A cysteine on a β-strand, with a leucine and an isoleucine nearby, marked the site on the target, a GIY-YIG domain-containing protein from Photobacterium. The starting design was a 64-residue minibinder with two helices. All structures and binding outcomes described here were computed, and none came from an experiment.

Target sequence: MSEQQSDLESSESSLNTEKLWYVYLIRTRSNSLYCGVTVDVERRFKQHQTGKQGAKSLKGKGPLTLAWSECIGNKRQAMQIEYRIKRLVKAKKEALIQGKWQVTSLLDSI

Starting binder sequence: QDYYAEGYSPRQLRLAYRVYLLQYRFYLVARYRGASRREVRSFYRDYRQAYRLYRRIYRYLRSQ

Backbone model:
Amino acid sequence: MSEQQSDLESSESSLNTEKLWYVYLIRTRSNSLYCGVTVDVERRFKQHQTGKQGAKSLKGKGPLTLAWSECIGNKRQAMQIEYRIKRLVKAKKEALIQGKWQVTSLLDSI
Amino acid sequence: QDYYAEGYSPRQLRLAYRVYLLQYRFYLVARYRGASRREVRSFYRDYRQAYRLYRRIYRYLRSQ
């Protein structure tokens, strides 16, 4: 499943730190978790719910729930966090949703 | 640039502040864990950028 640049709100003609990027988790009907990044969580979630401009891996998987989101910073940082979250087992993602740990523990450089 | 040229809101100020605090924690964790100097410097730059955005929004709102 490709999630790269599906949130093309990036305004690549703009500049480096103008927008604040979020990382988020969406829960499907089958209780699986999808991770993405965006500058606008509400709009991106609606795109996923409608299926038109949403992730293909989420088509037909509704009803969807926005389970968690956090504003990270610039696009690079949000994408790094997204990558690390995607690699976690589901139980660890569930613990994040429940607030049992914080994204700062995902620092790759450590 | 275009998206933020018109102005900022109090909600954006609060968000920028929370992001600055998060970025500062990233920097502190990197230093505490003994990450390489290159890695620590990268986190330092990131938190400085977050601080500058917060300050820019703060100054804008005070000028209103």

Each variant made one swap in the binder that was then the running best.

## Variant 1: p.Asp46Ser

The swap p.Asp46Ser was predicted to impair binding. On the binder's second helix, Asp46 had formed a salt bridge with target Arg76 and both touched and hydrogen-bonded to target Gln77. Serine kept only the hydrogen bond, suggesting that the negative charge mattered.

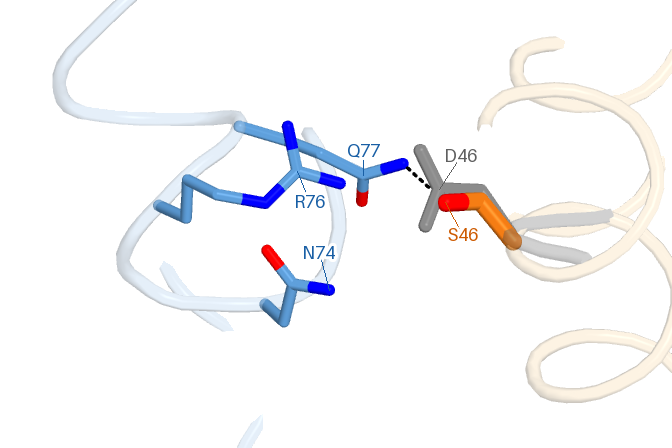
The p.Asp46Ser swap, with the old side chain in gray, the new one in orange, and target Asn74, Arg76 and Gln77 in blue. These views use one predicted model apiece and draw its polar contacts as dashes; the text counts only contacts that most of the models share.

## Variant 2: p.Leu15Ala

With p.Leu15Ala, the design scored above the start and became the running best. Leucine in the first helix had rested against target Leu20 and Cys71, which alanine only grazed, while binder Val19 gained contact with target Gly73. A smaller side chain may have let the helix settle against the strand.

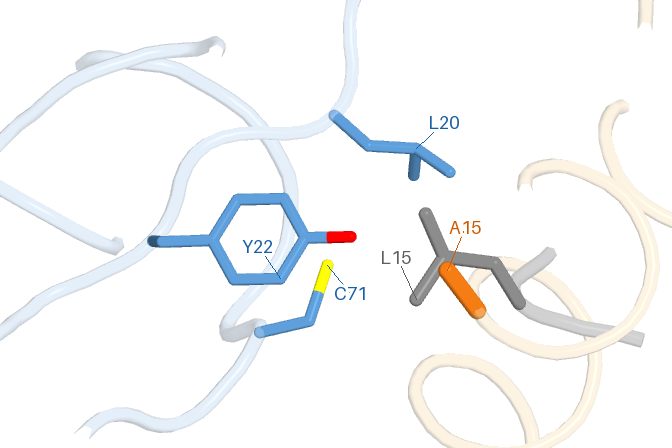
The p.Leu15Ala swap beside target Leu20, Tyr22 and Cys71.

## Variant 3: p.Leu53Ile

The p.Leu53Ile variant was far less likely to bind, by the model. Leu53, on the binder's second helix, had lain against target Glu18 and Leu20, but the variant could not be placed reliably. Isoleucine branches nearer the backbone and perhaps fitted poorly, although no contacts were available to confirm this.

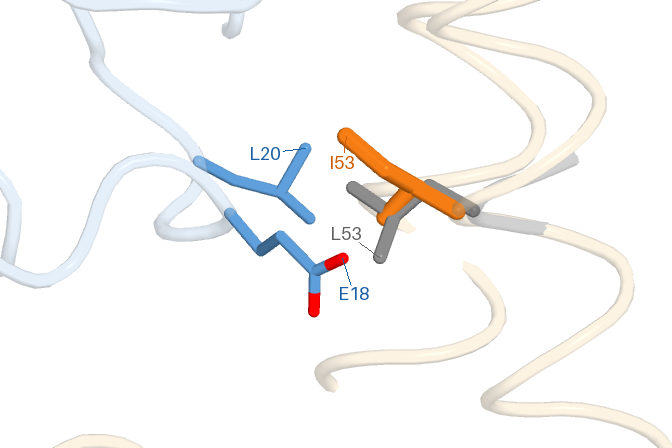
The p.Leu53Ile variant laid onto the earlier pose, with target Glu18 and Leu20.

## Variant 4: p.Ala15Met

Introducing p.Ala15Met was expected to hurt. Methionine only brushed target Leu20 and Tyr22, the binder shifted, and its Arg33 lost a salt bridge to target Asp108, although its Asp46 gained a hydrogen bond to target Asn74. Like leucine, methionine seemed too large here.

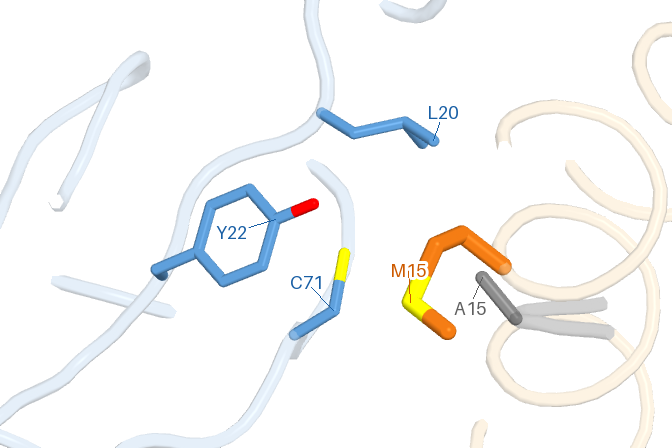
The p.Ala15Met swap near target Leu20, Tyr22 and Cys71.

## Variant 5: p.Tyr4Ile

The variant carrying p.Tyr4Ile scored below the running best. In the binder's N-terminal loop, tyrosine had leaned on target Lys19, whereas isoleucine hardly reached target Glu18. A flat ring probably offered the lysine's hydrocarbon stem a better surface.

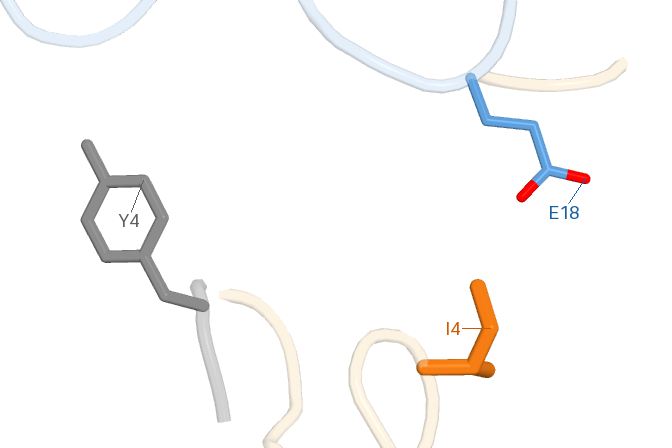
The p.Tyr4Ile swap and target Glu18, with the old binder laid onto the new pose.

## Variant 6: p.Tyr3Glu

In the same loop, p.Tyr3Glu was predicted to diminish binding. This tyrosine had also contacted target Lys19, but glutamate found no lasting partner and the binder moved. Placing an acid near a lysine was evidently not enough to create a salt bridge.

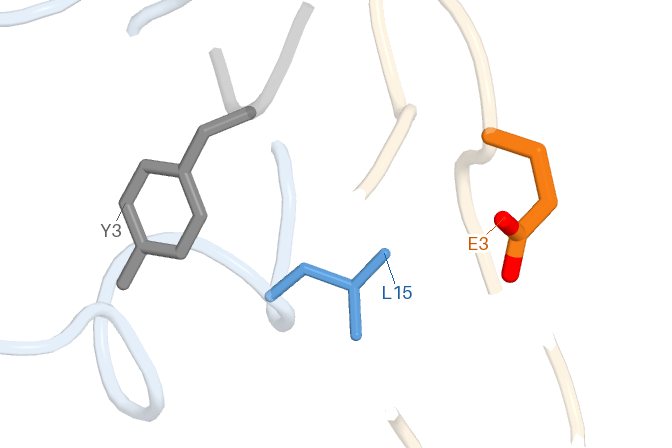
The p.Tyr3Glu swap and target Leu15, with the old binder superimposed on the new pose.

## Variant 7: p.Gln23His

The first-helix swap p.Gln23His was predicted to improve binding and joined p.Leu15Ala in the running best. Histidine preserved glutamine's hydrogen bonds to the target's Ile72 backbone and to Gln77, and also packed against Gln77. The ring plausibly added contact surface without sacrificing polar interactions.

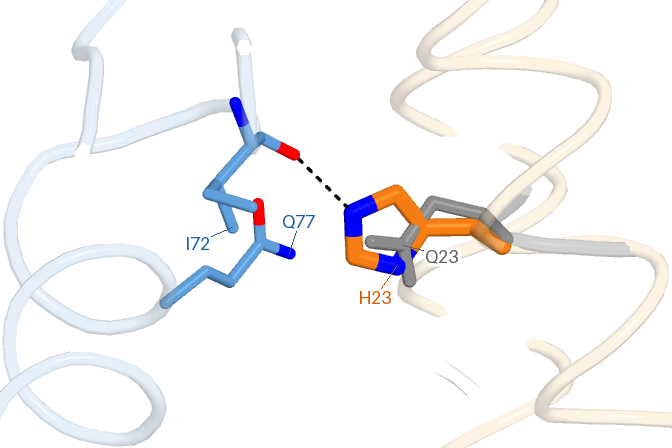
The p.Gln23His swap with target Ile72 and Gln77, the old binder laid onto the new pose.

## Variant 8: p.Glu39Ala

Predicted binding was essentially unchanged by p.Glu39Ala, which was not kept. The second-helix glutamate had only skimmed target Ile110, and alanine made no stable contact. New packing of binder Phe26 against target Ile110, and binder Ala30 against target Leu107, brought no net benefit.

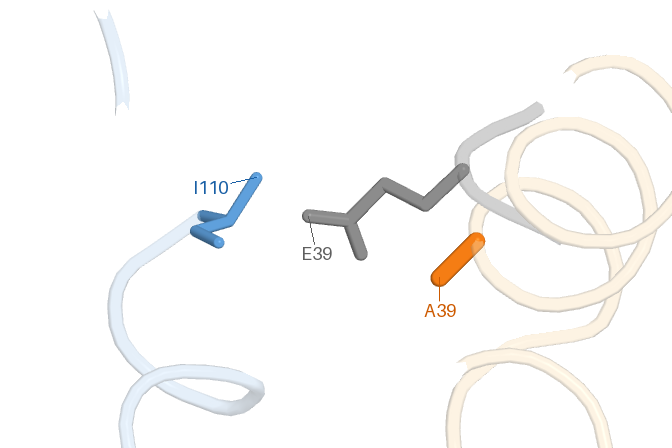
The p.Glu39Ala swap near target Ile110.

## Variant 9: p.Ala16Phe

By the model, p.Ala16Phe made the design less likely to bind. From the first helix, phenylalanine pressed on target Leu20, which alanine had scarcely met. However, the binder shifted and its Leu53 lost that same leucine, so the ring may have displaced a more useful contact.

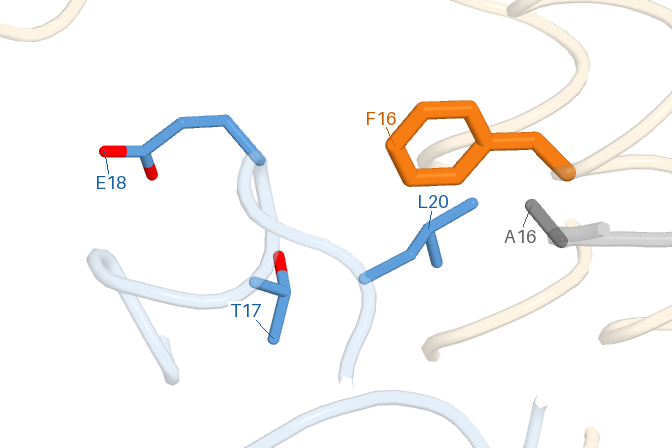
The p.Ala16Phe swap beside target Thr17, Glu18 and Leu20.

## Variant 10: p.Arg33Lys

The p.Arg33Lys variant scored about level with the running best, so arginine stayed. Either residue formed a salt bridge from the first helix to target Asp108, suggesting that positive charge mattered more than shape.

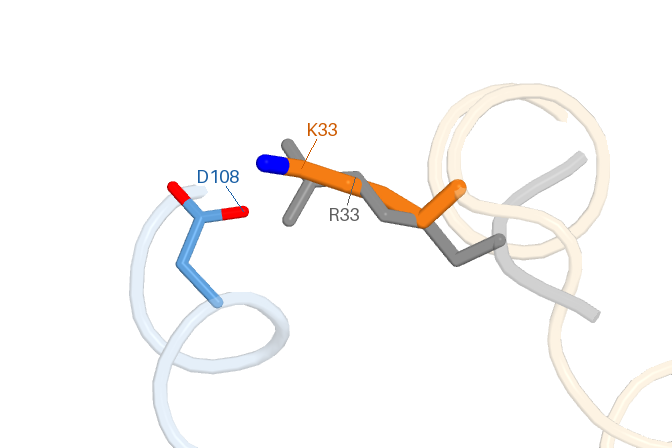
The p.Arg33Lys swap with target Asp108.

## Variant 11: p.Ala35Ser

The swap p.Ala35Ser was expected neither to help nor to hurt, and was not retained. In the loop between the binder's helices, alanine had lightly touched target Ile110, while serine's hydroxyl found no steady partner on the target.

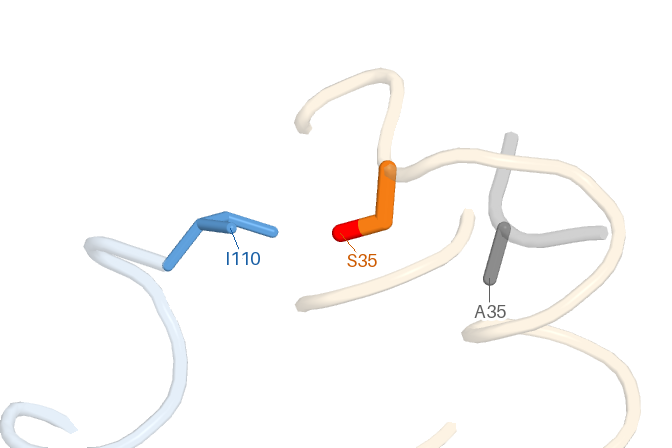
The p.Ala35Ser swap near target Ile110.

## Variant 12: p.Val29Tyr

With p.Val29Tyr, the design scored below the running best. The first-helix valine had grazed target Leu107 and Ile110, whereas tyrosine glanced off target Thr104. Binder Gln49 gained a hydrogen bond to target Asn74, but the large, partly polar ring apparently suited the aliphatic patch less well.

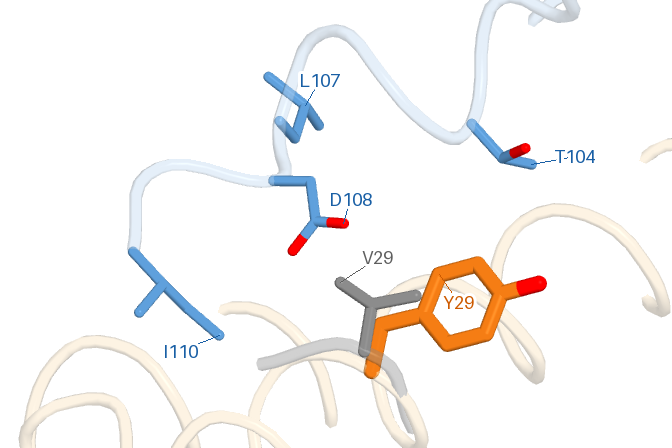
The p.Val29Tyr swap among target Thr104, Leu107, Asp108 and Ile110.

## Variant 13: p.Ala16Glu

The swap p.Ala16Glu was predicted to impair binding severely. Alanine had sat just within reach of target Leu20, and glutamate left no dependable pose. Together with the phenylalanine result, this suggested limited room, with a further penalty for charge beside a nonpolar residue.

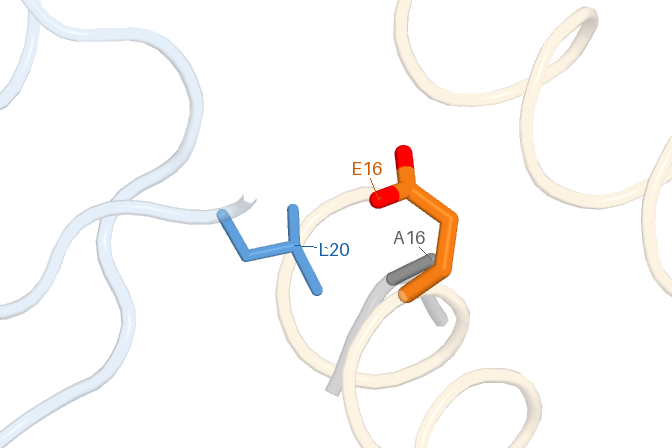
The p.Ala16Glu swap beside target Leu20.

## Variant 14: p.Val19Tyr

Introducing p.Val19Tyr was expected to hurt greatly. Valine on the first helix had nestled against target Cys71, Ile72 and Gly73, whereas the variant gave no trustworthy arrangement. Tyrosine was probably too bulky for this close approach of helix and strand.

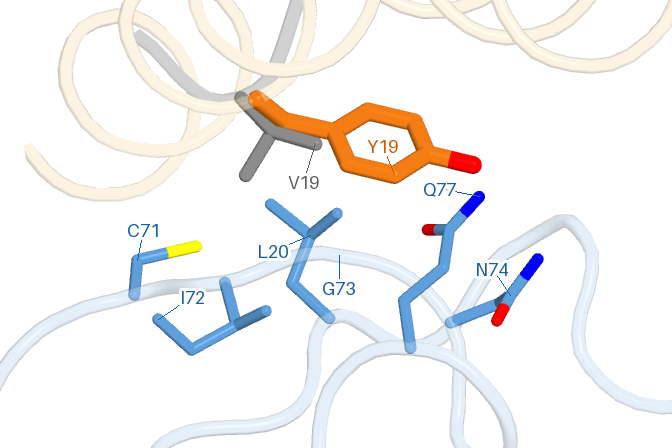
The p.Val19Tyr swap with target Leu20, Cys71, Ile72, Gly73, Asn74 and Gln77.

## Variant 15: p.Ala35Lys

The swap p.Ala35Lys made little difference to predicted binding and was not carried forward. Lysine traded alanine's faint contact with target Ile110 for faint ones with target Leu107 and Asp108, forming no salt bridge. As with serine, the position appeared peripheral.

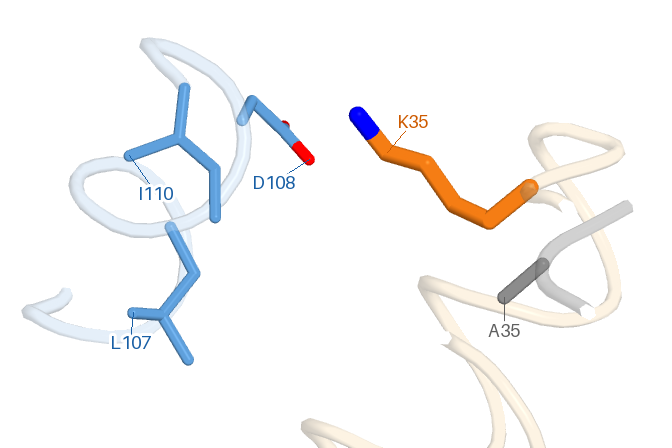
The p.Ala35Lys swap near target Leu107, Asp108 and Ile110.

## Variant 16: p.Tyr3Pro

The swap p.Tyr3Pro was predicted to boost binding greatly and entered the running best. By this stage binder Tyr3 had no persistent target contact, whereas proline lay against target Val39 and Asp40. Binder Asp2 gained a salt bridge to target Lys19, and binder Tyr4 packed against that lysine and hydrogen-bonded to the backbone of target Leu20. Unlike tyrosine or glutamate, proline restricts its own backbone, which may have organized the loop for these contacts.

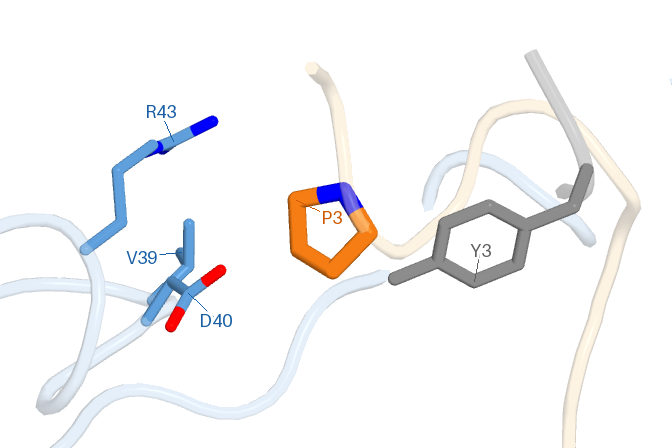
The p.Tyr3Pro swap with target Val39, Asp40 and Arg43, the old binder laid onto the new pose.

## Variant 17: p.Gly7Gln

The p.Gly7Gln variant scored far below the running best. Neither residue held a target contact, yet the binder shifted, its Asp2 and Tyr4 lost target Lys19, and its Pro3 lost target Val39. Glycine may have allowed a loop conformation that glutamine could not easily adopt.

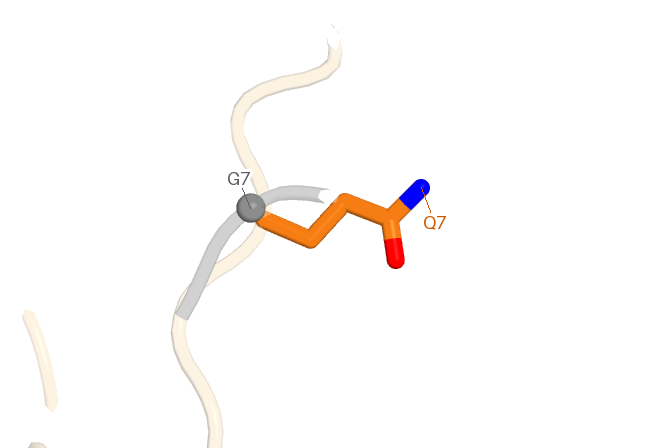
The p.Gly7Gln swap, with the old binder laid onto the new pose and no target residue close enough to draw.

## What the predictions favored

The overall best design combined p.Tyr3Pro, p.Leu15Ala and p.Gln23His. It scored far above the start, and its interface was predicted with confidence.

Final binder sequence: QDPYAEGYSPRQLRAAYRVYLLHYRFYLVARYRGASRREVRSFYRDYRQAYRLYRRIYRYLRSQ

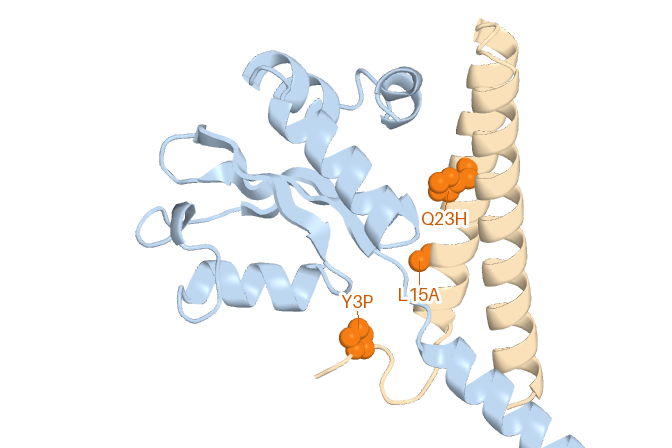
The final complex, with the target in pale blue, the binder in pale orange, and side chains differing from the start as orange spheres.

Along the binder's first helix, the predictions favored alanine at positions 15 and 16 near target Leu20, a compact valine at 19 against the Cys71 strand, and histidine at 23, hydrogen-bonded to the backbone of target Ile72. Nonpolar binder residues extended the modelled interface: Leu22 met target Ile72, while Phe26, Val29 and Phe43 covered the patch around target Leu107 and Ile110. On the second helix, the preferred residues were an acid at 46 facing target Arg76 and leucine at 53 against target Leu20, supported by an untested salt bridge from binder Arg56 to target Glu18.

The binder's N-terminal loop fared best with rigid Pro3, aromatic Tyr4 and flexible Gly7, whereas positions 33, 35 and 39 tolerated the swaps tried. The predictions argued against bulk at 15, 16, 19 and 29, glutamate at 3 or 16, isoleucine at 4 or 53, and replacing the loop's glycine with glutamine.